Researcher: The target is a DUF302 domain-containing protein: MKAHLIHQTLSLPFGQVYKTLKQRIVEHGFLLLHEIDTQAIVAKHGVSIPPLRQLLFFEPTYIAQIMANDPLAINDIPLKLVLQELDAQTTQLSFKNPVGSLQDYGLEPAMAAEMLERVKRIVDIN

The starting minibinder is: SEEEEIEELDRENERLAEERMREFPQLLPKVERLIEEAEQAIEEAKAAGGAGNEDVIAHLEEQIAFLKRLRELLRKAQQ

Modelled complex:
């Protein structure tokens, strides 16, 4: 069964979306722990793609709940925004819907619903 | 400059993370077990072979990097 993906196209340049989302992740109480610069990674192997970056962030209270209830869910728990340049003025933003991706774990449904609501606020730019 | 603004955000995020992890000392042994399990899964994927496994292995290693950063924050918080 496929993960439920939420995506949107923003009429903003990639660099602006990247900076804005990093700022909003922190403003909304998350910790931005890791970034994956996929463009740079594949470039080391001779592959050229447009900018593509993944922002991994979390909140410790969710980690604590997961460890108490269903630790296997950690495989799906760093929240992740994927940013991909479509052209010089347009950026694709996507993330997995945590309500869908976490529904088969033994976690409180309200946690995933809260995660979704908070991510929606972060990505409501423009 | 934008680079300086991003660096300031990163420093502030590090401070906040260290402060928050003091509230969760019980996570450290659990995170350490998860790292061990993920490293075992990587070794099993390497043993299975095949061209598609290199992409899977790279992805798993990036997830382990997340757990290792969490472990470092938890270790600092217990200092």

Where do they meet?

Modeller: Binder helix 1 runs past target Lys19, Lys22, Leu31 and Glu59. Helices 2 and 3 cover a hydrophobic patch including target Leu33, Phe58, Ile63, Met67 and Ile74. These structures, and each mutation's effect, are computed rather than measured.

Researcher: With the starting design as baseline, what is your verdict on Leu70Arg: help, hindrance or neither?

Modeller: A predicted hindrance. Leu70, in helix 3, rests against target Phe58, and the mutant has no reliable placement. An aromatic patch probably accommodates charge poorly.

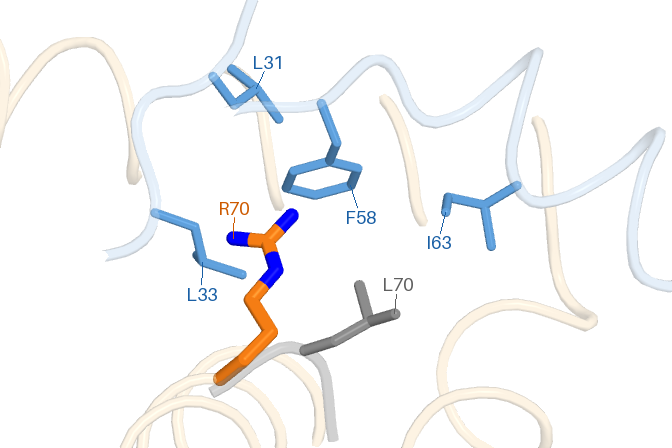
Leu70Arg overlaid on the baseline pose near target Leu33 and Phe58, with the old side chain gray, the new orange and target residues blue. Dashes in these pictures mark polar contacts in a single prediction; a bond that most other predictions lack is treated as absent in the text.

Researcher: Is Arg20Leu deleterious to binding?

Modeller: Yes, it is predicted to be. Arg20, in helix 1, forms a salt bridge with target Glu59. Leucine cannot pair with that charge, which may explain why the docking becomes uncertain.

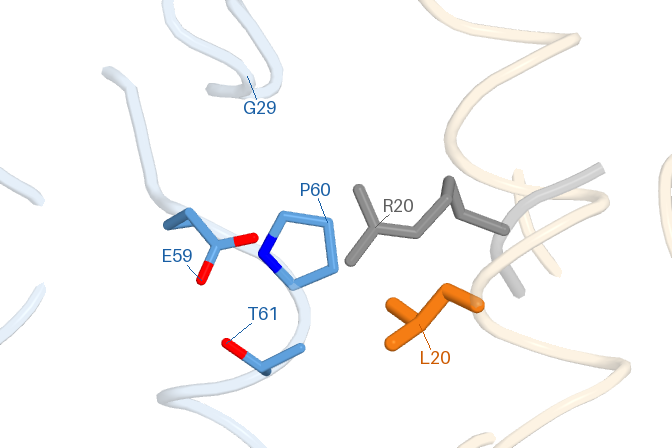
Arg20Leu beside target Glu59 and Pro60.

Researcher: Label Ala17Pro/Phe24His/Arg69Ala as gain, loss or neutral.

Modeller: A predicted loss, without a dependable pose. In the baseline, Ala17 touches target Leu31, loop residue Phe24 covers target Pro60 and Thr61, and Arg69 meets target Leu33. Proline could disrupt helix 1, histidine is more polar and alanine shorter, but their effects cannot be separated.

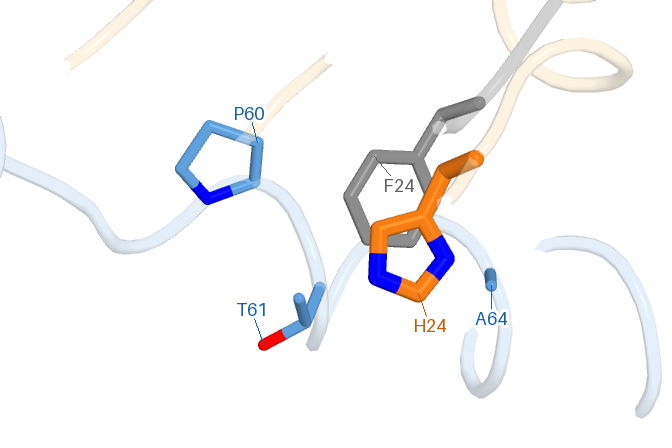
Phe24His beside target Pro60, Thr61 and Ala64.

Researcher: Does Glu2Asp help, hinder or neither?

Modeller: Neither, really, by prediction. Glu2, at the start of helix 1, has no steady partner, while aspartate bridges to target Lys19. Binder Leu73 also reaches target Leu33, but the baseline stays.

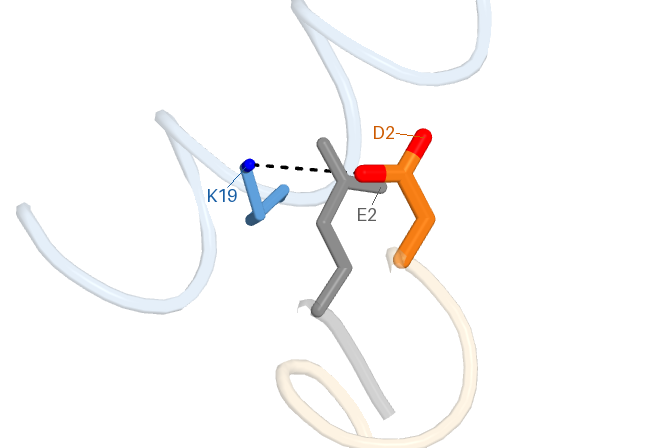
Glu2Asp beside target Lys19.

Researcher: Is Lys30Leu deleterious?

Modeller: No, it is modelled as neutral. Both helix 2 side chains lie against target Met67, suggesting that lysine's hydrocarbon stem already does the job. New contacts from binder Phe66 and Leu73 to target Leu56 and Leu33 bring no evident benefit.

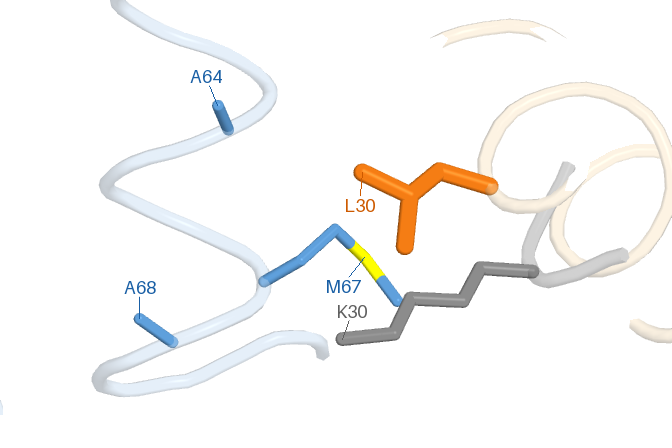
Lys30Leu beside target Ala64 and Met67.

Researcher: Is Leu9Gln/Asn13Gly/Ala65Ser a gain, a loss or neutral?

Modeller: A computed loss, with uncertain docking. Leu9 ordinarily touches target Gln23, while Asn13 meets target Val26 and hydrogen-bonds to the target's Leu32 backbone. Ala65 has no steady contact. Glycine removes the amide and may loosen helix 1, though the other mutations could contribute.

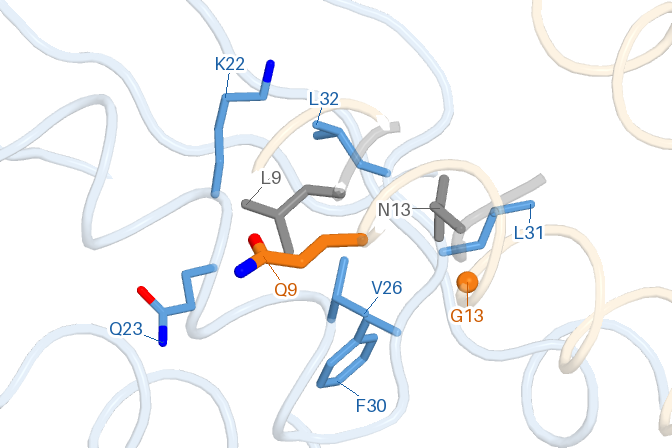
Leu9Gln/Asn13Gly near target Gln23, Val26 and Leu32.

Researcher: Your verdict on Glu62Trp?

Modeller: Neither help nor hindrance is expected. Glu62, in helix 3, has no regular partner. Tryptophan reaches target Ile36, and binder Leu73 meets target Leu33, so extra contact alone seems insufficient.

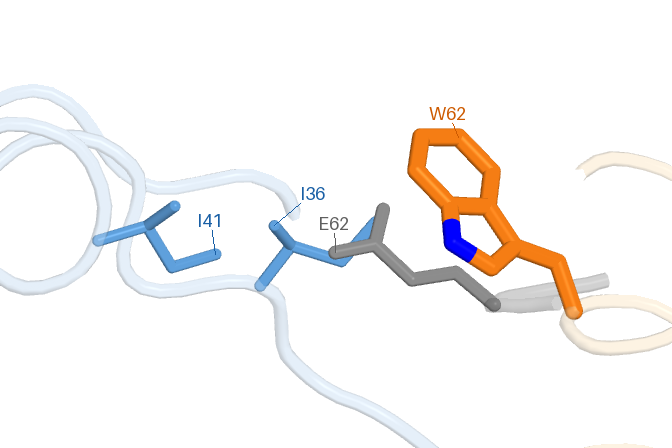
Glu62Trp near target Ile36 and Ile41.

Researcher: Does Leu67Ser harm binding?

Modeller: No, the prediction is neutral. Serine gives up leucine's contact from helix 3 to target Ile74, while binder Arg69 gains a hydrogen bond to the target's Leu33 backbone, possibly compensating.

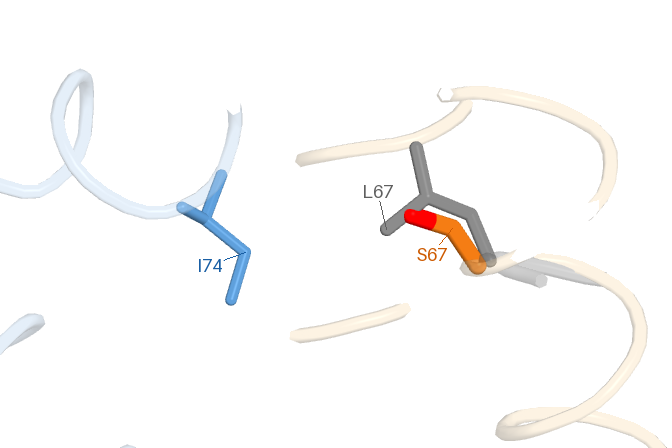
Leu67Ser beside target Ile74.

Researcher: How would you label Phe66Leu?

Modeller: Neutral as modelled, although the binder shifts. The helix 3 ring touches target Leu33, Phe58 and Pro78; leucine touches target Leu56 and Pro78. Binder Leu16 gains target Gly29, Phe30 and Leu31, while binder Asp10 loses its bridge to target Lys22, and binder Met21 and Phe24 leave target Pro60. A smaller hydrophobe apparently fits through rearrangement.

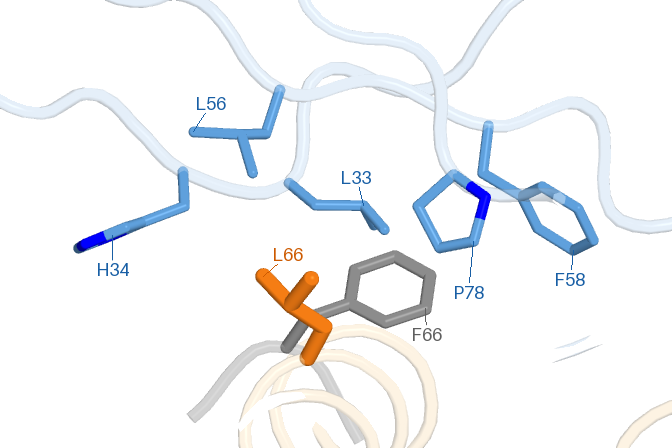
Phe66Leu among target Leu33, Leu56, Phe58 and Pro78.

Researcher: Is Leu27Phe a help, a hindrance or neither?

Modeller: Neither, the predictions say. The larger helix 2 side chain keeps target Ile63 and Ala64 and adds Met67, which binder Leu34 loses. That looks like an even trade, despite binder Arg69 also bonding to the target's Leu33 backbone.

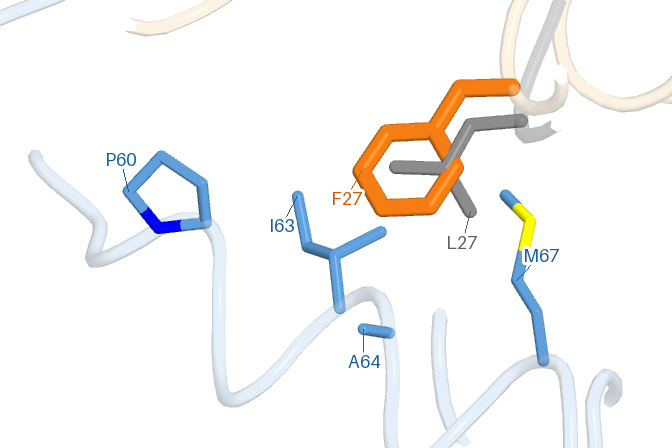
Leu27Phe beside target Ile63, Ala64 and Met67.

Researcher: Is Asn13Met/Arg20Asn/Leu34Tyr deleterious?

Modeller: Yes, by prediction, and no convincing pose emerges. Methionine cannot reproduce the hydrogen bond to target Leu32, asparagine lacks the charge for target Glu59, and tyrosine adds bulk where Leu34 meets target Met67 and Ile74. Any of these could matter.

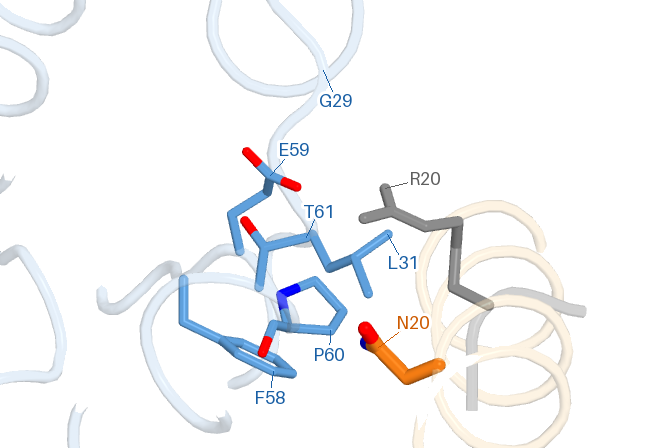
Arg20Asn overlaid on the baseline pose near target Gly29 and Glu59.

Researcher: Gain, loss or neutral for Leu27Met?

Modeller: Predicted neutral. Methionine keeps target Ile63 but loses Ala64. This position seems to accept varied hydrophobic shapes.

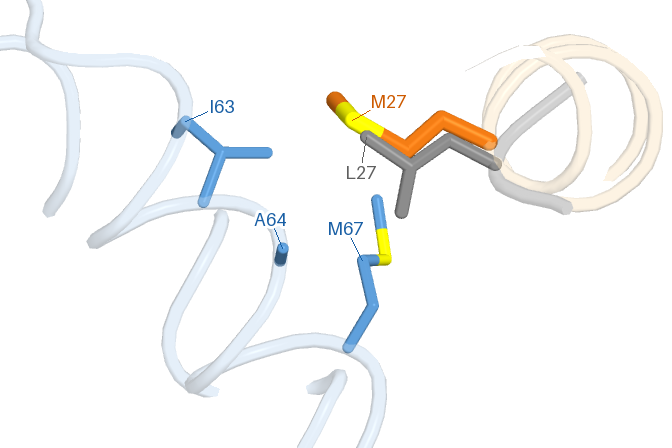
Leu27Met near target Ile63, Ala64 and Met67.

Researcher: What is the verdict on Arg20Met/Glu62Tyr/Leu67Lys?

Modeller: An expected hindrance, with the placement unresolved. Methionine cannot bridge to target Glu59, lysine puts charge where leucine touches target Ile74, and tyrosine replaces a residue with no steady contact. Losing Arg20 is a plausible cause, though not isolated here.

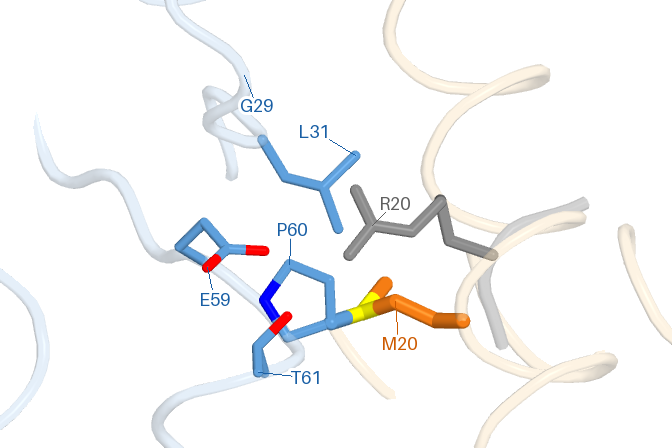
Arg20Met near target Glu59 and Pro60.

Researcher: Is Arg20Leu/Leu27Met/Arg69Lys detrimental?

Modeller: Yes, as computed, again without reliable docking. The original residues contact target Glu59, Ile63 with Ala64, and Leu33, respectively. Alone, Arg20Leu is unfavorable and Leu27Met neutral, so the missing salt bridge probably suffices. The baseline remains the starting design.

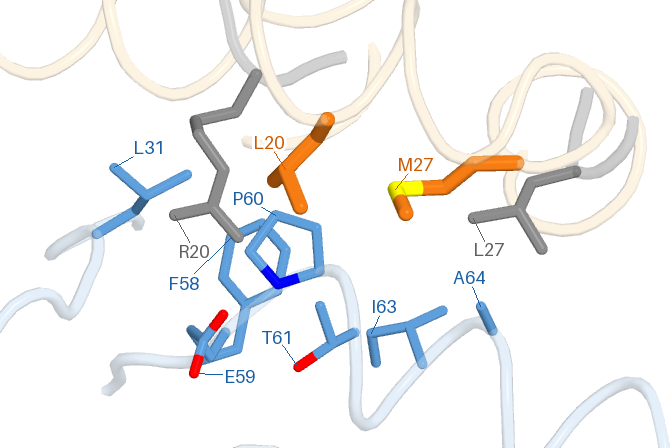
Arg20Leu/Leu27Met overlaid on the baseline pose near target Glu59, Ile63 and Ala64.

Researcher: Label Glu2Asp/Ala38Tyr/Gln63Val as gain, loss or neutral.

Modeller: A large predicted gain, and this mutant becomes the baseline. Glu2 and Ala38 have no steady contacts, and Gln63 only grazes target Asn75. Now Tyr38, in helix 2, and Val63, in helix 3, both press against target Ile74, with tyrosine also hydrogen-bonding to target Asn75. Asp2 bridges to target Lys19, while binder Leu9 gains target Val26 and binder His59 gains target Asn75. Since Glu2Asp alone is neutral, better coverage of that hydrophobic residue and its polar neighbor is the likelier explanation, although neither Tyr38 nor Val63 can be credited separately.

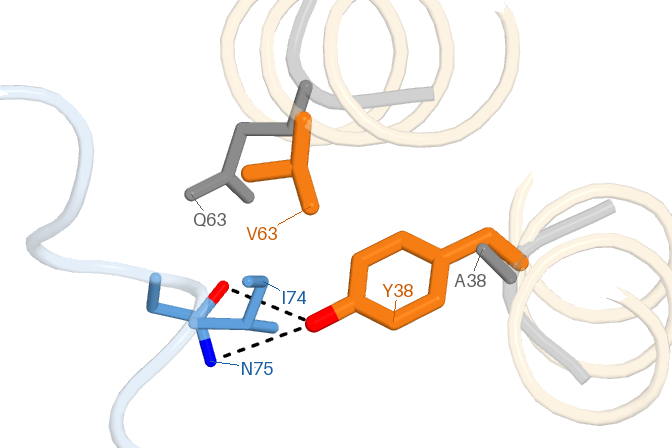
Ala38Tyr/Gln63Val beside target Ile74 and Asn75, with the old binder overlaid on the new pose.

Researcher: Does Glu5Asp/Asn13His/Lys30Leu help, hinder or neither?

Modeller: It is predicted to hinder greatly, so the baseline holds. Asp5 keeps the bridge to target Lys19 and Leu30 keeps target Met67, but His13 touches target Val26 instead of bonding to the target's Leu32 backbone. Binder Leu9 also loses target Lys22 and Val26. New contacts, including a bridge from binder Glu62 to target Lys80, do not compensate. The lost hydrogen bond is my main suspect, though unproven.

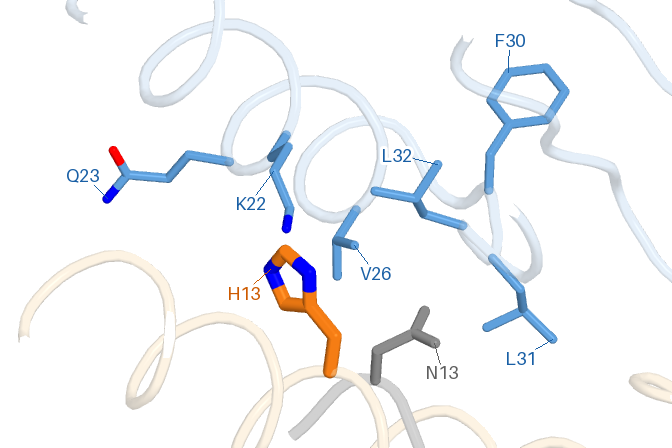
Asn13His near target Val26 and Leu32.

Researcher: Is Phe66Tyr deleterious?

Modeller: Yes, severely in the predictions, and it is not kept. In this baseline, Phe66 nestles among target Leu33, Phe58, Ile63, Ile74, Ile77 and Pro78; the mutant has no trustworthy pose. The pocket probably lacks room or a polar partner for the hydroxyl, consistent with leucine being tolerated in the starting design.

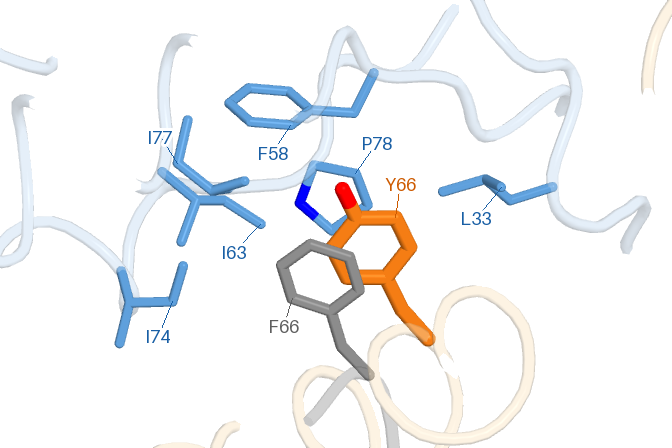
Phe66Tyr among target Leu33, Phe58, Ile74 and Pro78.

Researcher: Gain, loss or neutral for Gln26Glu?

Modeller: A predicted gain, carried into the baseline. Neither side chain at this helix 2 position steadily touches the target, so the contacts do not explain it.

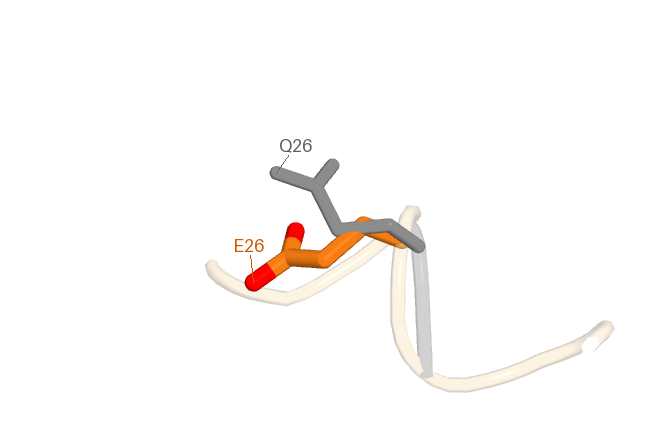
Gln26Glu, with no target residue close enough to draw.

Researcher: Which design is best overall?

Modeller: The one carrying Glu2Asp/Gln26Glu/Ala38Tyr/Gln63Val, with a confidently modelled interface and far better predicted binding than the start: SDEEEIEELDRENERLAEERMREFPELLPKVERLIEEYEQAIEEAKAAGGAGNEDVIAHLEEVIAFLKRLRELLRKAQQ

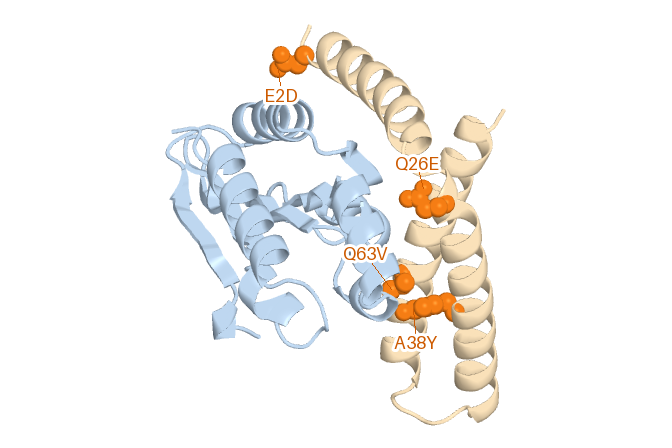
The whole final complex, with the target pale blue, the binder pale orange and the mutated side chains as orange spheres.

Researcher: What does this target want from a binder?

Modeller: The predictions favor specific polar partners along helix 1: arginine at binder position 20 for target Glu59, and probably asparagine at 13 for the target's Leu32 backbone. On helix 3, they favor nonpolar Phe66 and Leu70 around target Phe58. They also favor binder Tyr38 and Val63 together over target Ile74 and Asn75, and, for unclear reasons, binder Glu26.

In the starting design, binder positions 27 and 30 tolerate hydrophobic replacements without predicted benefit. The things to avoid are replacing Arg20, putting arginine at 70, adding a hydroxyl to Phe66 and, more tentatively, giving up Asn13's hydrogen bond.